Engineer: The target is a DICT sensory domain-containing protein from Nocardioides: MPDATPFESLSRHAAVRRSRKADLLSVSRSIELSFMGEGAATVYVCLQHVDFLTATTVRTYDRMARFGTRVHVYGVGVRSRTDLRDLFTLHDVSPRSPLAYEWNVLILGSRVTTALAAREEAPLPGTRGGDADRRFAFLTTTDPHDVRFAAAALSADAFVA

The starting minibinder is: MKVKVFTLLPGVTVTFDSEKGILTINIDGKDYVINLKEKTIESDGNKYPYEKDDVRLVSEPDEKIDNHLIYEFTLYVGDRVVGFVLNVEED

Backbone model:
């Protein structure tokens, strides 16, 4: 059973770039929007912490779920969102797990397989910034073998607290 | 003001002329030209309003994060869905 996180697994096969959260959020949304027409699929979302399970994010994945997509959400404290139990499968992550620092979106559709995998980096010394300026190493891929391999550890509950 | 365009679908490119307000979406070699000021879509030599049949565009800002406005667009062409994002950074 693989213990590598999606970012760790995928970074061996795809070029890693750097981005601030504002740009990364836009990348994530572009992937999510393009998937809306696929019908039933499985999506794994790692969003670090329940604080990032915002109204907009919930709305996006709720739309997928309403089309029959099975949505799994991973993050520190996400199971506290008891209002979402009927929409998503929620998986708490230990704050000490490397997965707690990752922002991943893995889409396993019948015709489309896409992944965003990202890991938050420490702020640069002497820098200031809000949420939009948080820094991430990230990658994207559409290789179905790589995405399915990366999703295997999540589907096996390797990181569940 | 800085504007960036985000899309990740294979065979899709999106360019934005912010001065003219024109988006050009190329899907597998075919252009869809969207004029945001006129609210029209042009393809195959025909020009029509956004909400024509199988081609629609949603243009309201969906999110704001600090000084960034995030506009989510969905272009429907038959059964195909093409999502892309404009990220507008305000000064």
């Amino acid at each position: 059973m693989p213990d590598a996180t999606p970012f760790e697994s995928l970074s061996r096969h795809a070029a890693v770039r750097r981005s601030r959260k504002a740009d990364l959020l836009s990348v994530s949304r572009s992937i999510e929007l393009s998937f809306m027409g696929e019908g039933a699929a499985t999506v794994y979302v790692c969003l670090q912490h329940v604080d990032f399970l915002t109204a907009t994010t919930v709305r996006t994945y709720d739309r997928m779920a309403r089309f029959g997509t099975r949505v799994h959400v991973y993050g520190v404290g996400v199971r506290s969102r008891t209002d979402l139990r009927d929409l998503f499968t929620l998986h708490d992550v230990s704050p000490r797990s490397p997965l707690a620092y990752e922002w991943n979106v893995l889409i396993l559709g019948s015709r489309v397989t896409t992944a965003l995998a990202a890991r938050e980096e420490a702020p640069l010394p002497g820098t200031r910034g809000g949420d939009a300026d948080r820094r991430f190493a990230f990658l994207t891929t559409t290789d179905p073998h790589d995405v399915r391999f990366a999703a295997a550890a999540l589907s096996a509950d390797a990181f569940v607290a | 003001m800085k504007v960036k365009v985000f899309t990740l679908l294979p065979g899709v490119t999106v360019t934005f002329d912010s001065e003219k307000g024109i988006l050009t979406i190329n899907i597998d070699g075919k252009d869809y030209v969207i004029n945001l000021k006129e609210k029209t879509i042009e393809s195959d030599g025909n020009k029509y309003p956004y909400e024509k049949d199988d081609v629609r565009l949603v243009s309201e800002p969906d999110e704001k994060i600090d000084n960034h406005l995030i506009y989510e667009f969905t272009l429907y062409v038959g059964d195909r869905v093409v999502g892309f994002v404009l990220n507008v950074e305000e000064d």

Analyst: The structures and binding effects that follow, however plausible, are computed rather than measured.

Engineer: What do the binder edits Phe6Ser and Ile65Tyr do?

Analyst: Predicted binding is weaker. Phe6, on the first strand, covers target Asp23, Ser26 and Val27; serine reaches only Ser26. Tyr65 adds hydrogen bonds to target Asp131 and Ala132, apparently without compensating. The starting design remains the reference.

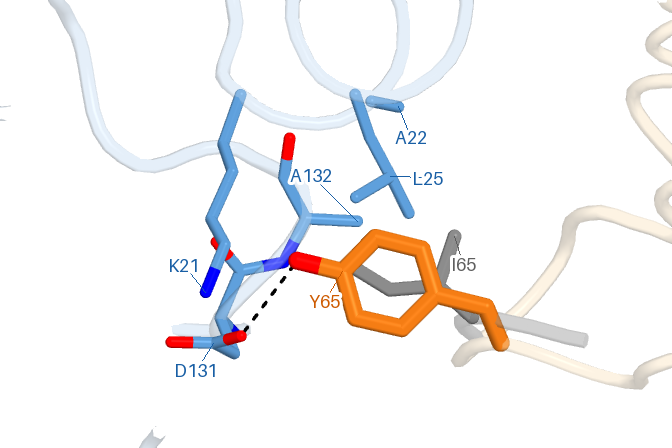
Ile65Tyr beside target Lys21, Ala22, Leu25, Asp131 and Ala132, with the old side chain gray, the new orange and the target blue. Here and below, any dashes link polar atoms that lie close in one sampled model; some don't hold up in repeat predictions, and the text doesn't count them.

Engineer: And Ile65Leu with Val81Ala?

Analyst: Predicted affinity is higher, so this becomes the reference. Leu65 keeps isoleucine's contacts with target Lys21, Ala22, Asp131 and Ala132 and adds Leu25, perhaps fitting better. Ala81 rests against target Ser34, which valine only grazed. Either edit could be responsible.

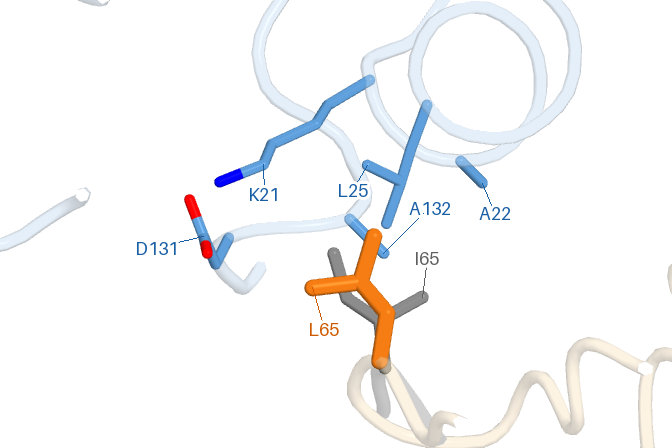
Ile65Leu among target Lys21, Ala22, Leu25, Asp131 and Ala132.

Engineer: What about Leu65Gln and Asp66Lys?

Analyst: The modelled interaction gets much weaker, and the binder cannot be placed reliably. Likely costs are leucine's nonpolar packing and the hydrogen bonds from loop residue Asp66 to the target backbone at Asp131 and Ala132.

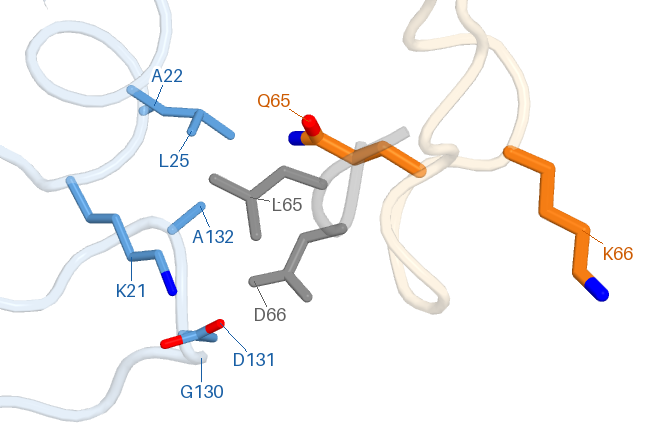
Leu65Gln and Asp66Lys laid onto the earlier pose, near target Leu25, Asp131 and Ala132.

Engineer: Suppose we take Phe6Asn with Leu65Glu?

Analyst: Predicted binding is far weaker, again without a dependable pose. Two hydrophobic contact residues turn polar, and Glu65 would bring negative charge near target Asp131, which may add to the cost.

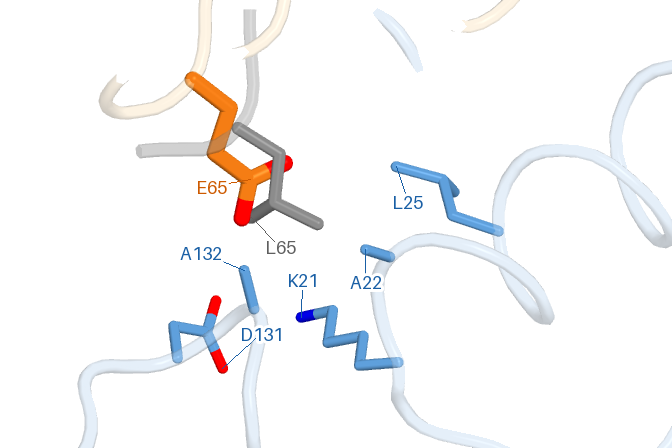
Leu65Glu laid onto the earlier pose, near target Lys21, Leu25 and Asp131.

Engineer: How do Leu8Val and Phe73Ala fare?

Analyst: Predicted affinity is about unchanged, so the reference stays. The shorter loop residue Val8 keeps target Ile31 but loses Thr140, while position 73 only brushes target Leu33 either way. New packing elsewhere, on target Leu33 and Met36, may offset the loss.

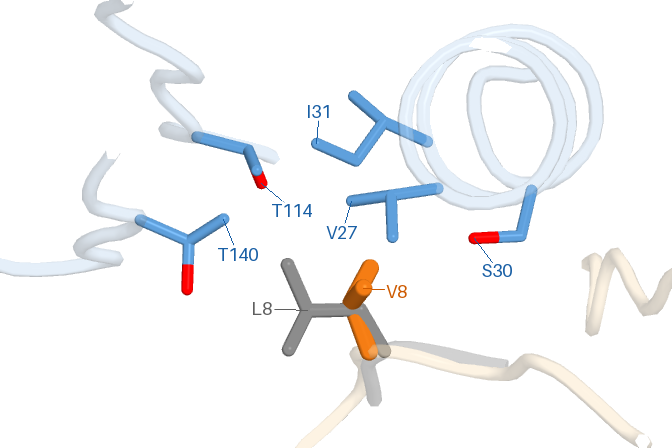
Leu8Val near target Ile31 and Thr140.

Engineer: And Leu9Gln with Glu72Trp?

Analyst: That design is inferior by the score. Gln9 adds a hydrogen bond to target Ser34, and Trp72 extends its packing to target Thr56 and Arg59. However, Glu72's salt bridge to target Arg29 disappears, and that pairing may matter more than added bulk.

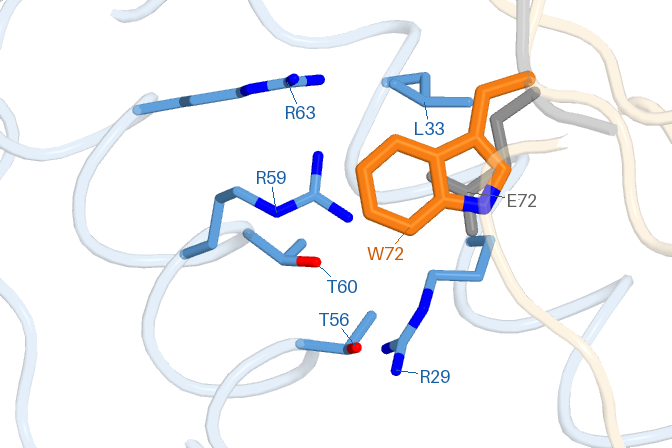
Glu72Trp beside target Arg29, Leu33, Thr56 and Arg59.

Engineer: What happens with Lys4Trp and Ala81Val?

Analyst: Predicted binding is weaker. Lys4 forms a salt bridge with target Asp23, which uncharged tryptophan hardly reaches. Val81 touches target Ser34 as alanine does, so I suspect the lost charge pair, though binder Ile70 also leaves target Leu25.

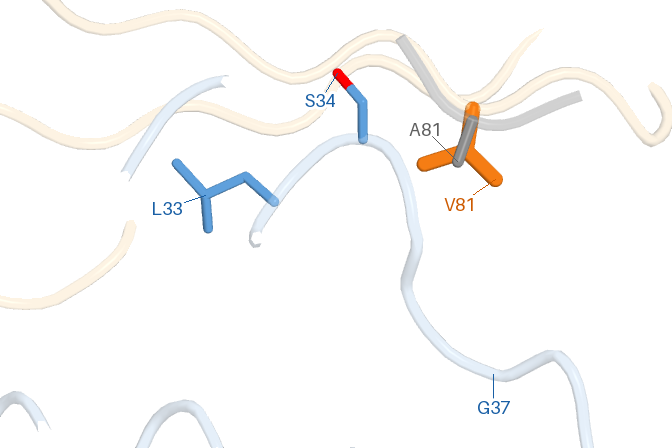
Ala81Val near target Leu33 and Ser34.

Engineer: Where do Glu63Pro and Leu65Ala lead?

Analyst: To much lower predicted affinity. The pose shifts and neither position holds a lasting contact, whereas Glu63 paired with target Arg29 and Leu65 nestled by target Ala22 and Leu25. Proline may distort their shared strand, and alanine is probably too short.

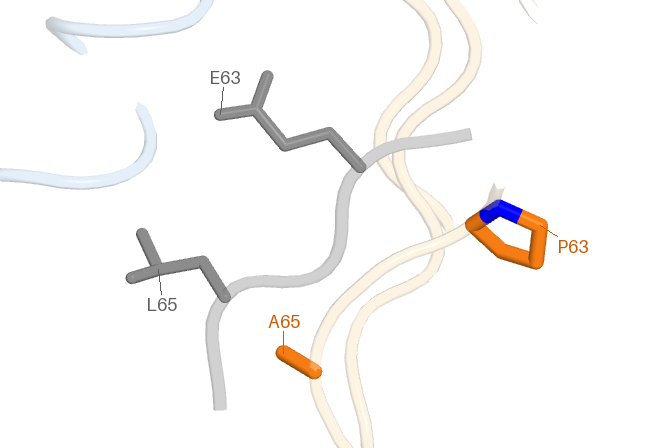
Leu65Ala and Glu63Pro, with the old binder laid onto the new pose and no target residue close enough to draw.

Engineer: How about Phe6Leu with Thr74Tyr?

Analyst: The modelled interaction gets far weaker. Tyr74 goes beyond threonine's glancing contact, packing against target Leu33 and Met36 and hydrogen-bonding to Arg63. But Leu6 loses target Asp23, and binder Leu8 and Val85 each lose a contact. The smaller residue at 6, the larger at 74, or both may unsettle the fit.

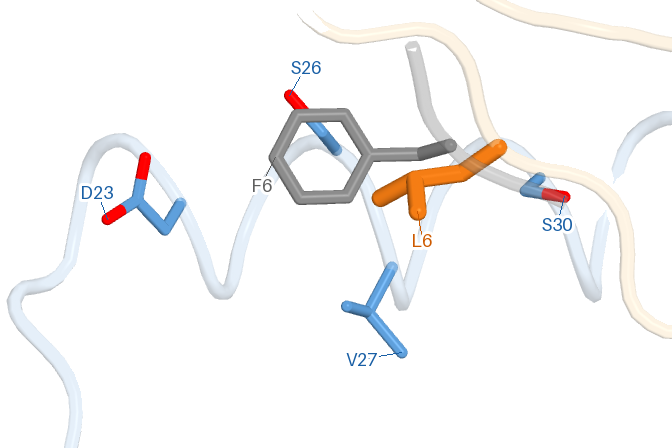
Phe6Leu beside target Asp23, Ser26 and Val27.

Engineer: And Glu60Arg with Glu72Asp?

Analyst: Predicted binding is much weaker. Binder Glu60 forms a salt bridge with target Arg63; arginine instead puts positive charge beside target Arg59 and Arg63, despite hydrogen-bonding to Thr60. Asp72 still pairs with target Arg29, so repulsion seems the likelier cause.

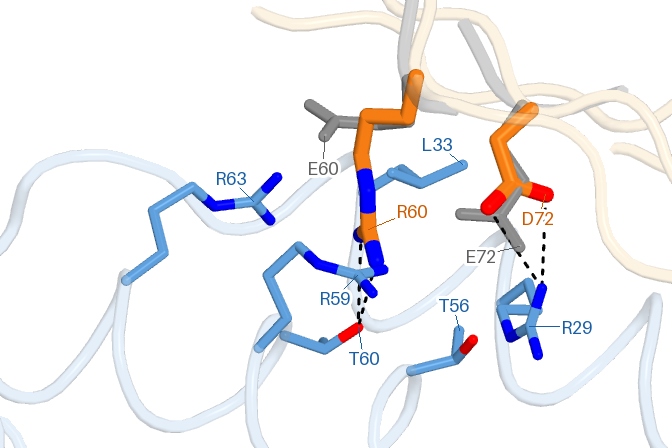
Glu60Arg and Glu72Asp near target Arg29, Arg59 and Arg63.

Engineer: What do Phe6Tyr and Asn87Glu give?

Analyst: Far lower predicted affinity, with the binder's placement uncertain. In the reference, Asn87 hydrogen-bonds to target Ser26 and the backbone of Ala22. Glutamate cannot donate such bonds, and tyrosine's hydroxyl might crowd Phe6's site, but their effects cannot be separated.

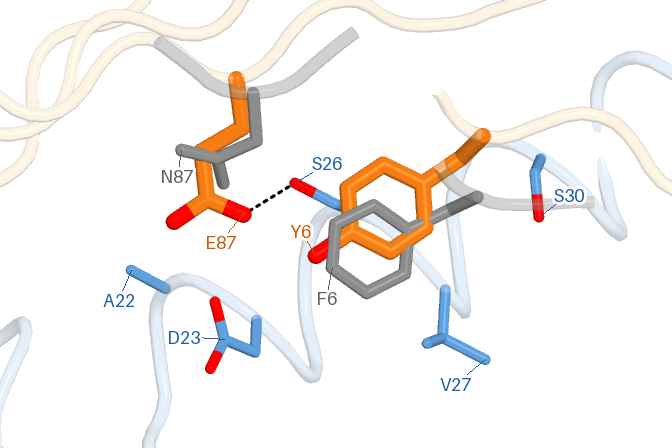
Phe6Tyr and Asn87Glu near target Ala22, Asp23, Ser26 and Val27.

Engineer: What if Glu72Trp comes with Asp79Gln?

Analyst: The design is far inferior by the score. Trp72 packs on target Arg29, Leu33 and Thr56 but again sacrifices the salt bridge. Loop position 79 loses only a faint contact with target Arg111. Both tryptophan designs suffer, suggesting an acid suits 72.

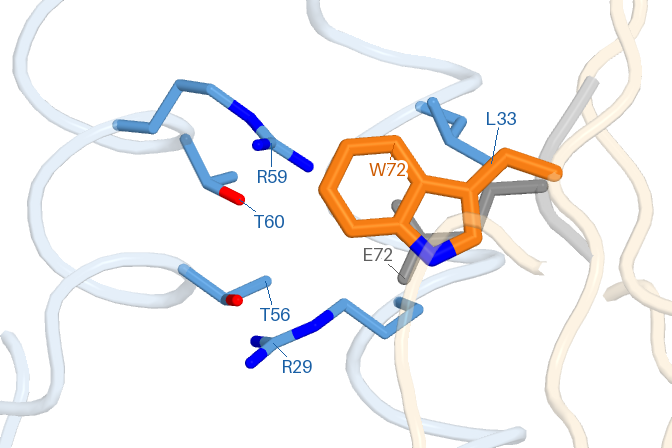
Glu72Trp beside target Arg29, Leu33 and Thr56.

Engineer: And Phe73Asn with Glu89Asp?

Analyst: Predicted binding is far weaker, which the direct contacts don't explain. Position 73 still skims target Leu33, and 89 loses only a marginal contact with target Arg20. Binder Leu65 loses target Leu25 and Asp131, so the effect may be indirect.

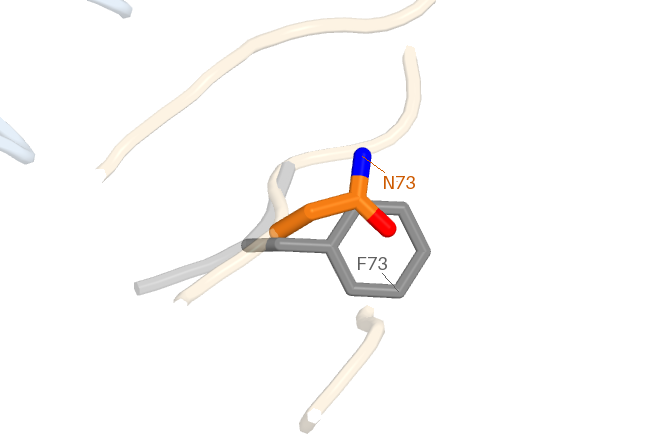
Phe73Asn, with no target residue close enough to draw.

Engineer: How do Leu9Glu and Glu60Leu compare with the reference?

Analyst: Predicted affinity is essentially level, and the reference stands. Glu9 loosens contact with target Ser34, while Leu60 trades the salt bridge to target Arg63 for packing on Leu33. A new bridge from binder Glu72 to target Arg59 may compensate.

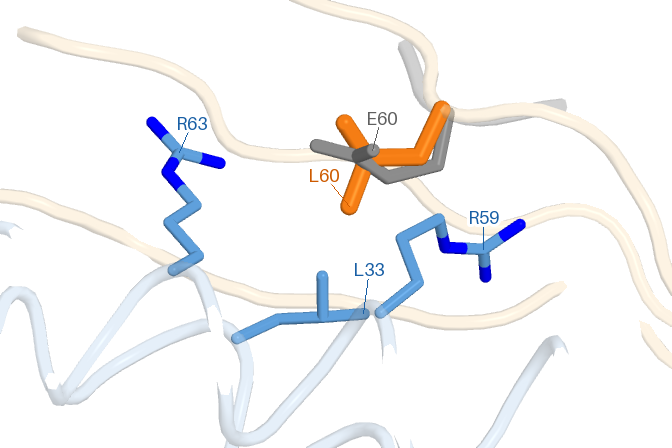
Glu60Leu near target Leu33, Arg59 and Arg63.

Engineer: What about Glu63Leu and Thr74Val?

Analyst: The modelled interaction gets stronger, making this the reference. Leu63 gives up the salt bridge to target Arg29 but packs against that residue and Thr56, while binder Glu72 retains its own bridge. Val74 settles against target Leu33, which threonine only brushed. Binder Leu8 and Pro10 also reach target Thr142. Better nonpolar packing is a plausible reason, though neither edit is tested alone.

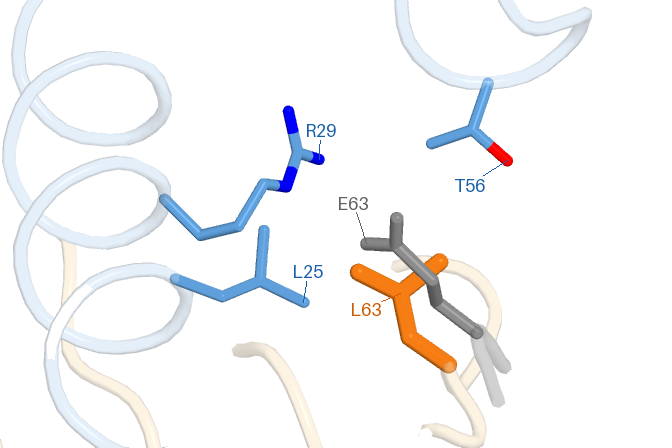
Glu63Leu beside target Leu25, Arg29 and Thr56.

Engineer: And Phe6Val with Glu60Arg?

Analyst: Predicted binding is much weaker. Val6 keeps target Ser26 and Val27 but loses Asp23, and Arg60 again replaces a salt bridge with likely repulsion from target Arg63. Binder Leu8 also loses target Thr114 and Thr142.

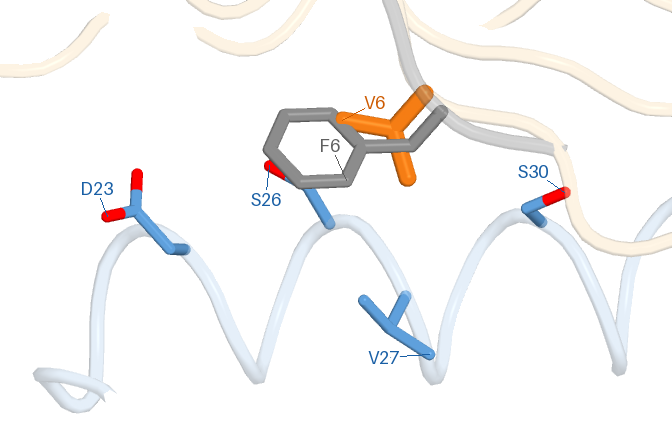
Phe6Val beside target Asp23, Ser26 and Val27.

Engineer: Which design comes out best overall?

Analyst: The one carrying Ile65Leu, Val81Ala, Glu63Leu and Thr74Val, with far stronger predicted binding than the start and a confidently modelled interface: MKVKVFTLLPGVTVTFDSEKGILTINIDGKDYVINLKEKTIESDGNKYPYEKDDVRLVSEPDLKLDNHLIYEFVLYVGDRAVGFVLNVEED

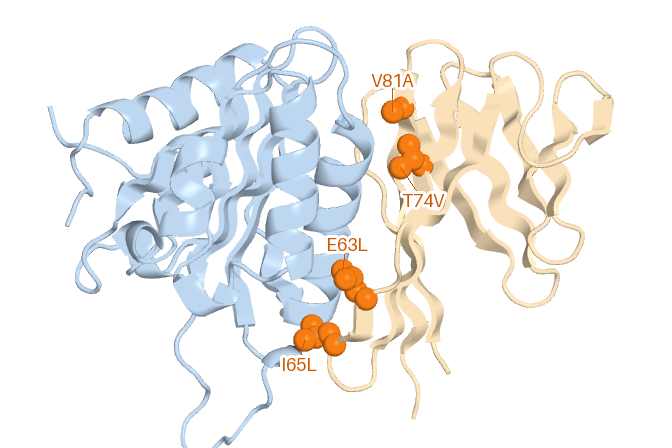
The final complex, target pale blue and binder pale orange, with side chains that differ from the start as orange spheres.

Engineer: What does this target want from a binder?

Analyst: The predictions favor nonpolar side chains on the binder's strands, set against the target's helices: Phe6 over target Asp23, Ser26 and Val27; Leu65 by target Ala22, Leu25 and Ala132; Leu63 against target Arg29 and Thr56; and Val74 on target Leu33. Small Ala81 accompanies them.

Around that packing, they favor binder Lys4 pairing with target Asp23, Glu72 with target Arg29, and Glu60 with target Arg63, although a design with Leu60 holds level. Binder Asp66 and Asn87 supply hydrogen bonds to the target backbone that appear worth keeping.

They disfavor replacing Phe6, putting polar or tiny residues at 65, and introducing arginine at 60, proline at 63 or tryptophan at 4 or 72. Since every design pairs two edits, these preferences are inferences, best supported where a pattern recurs.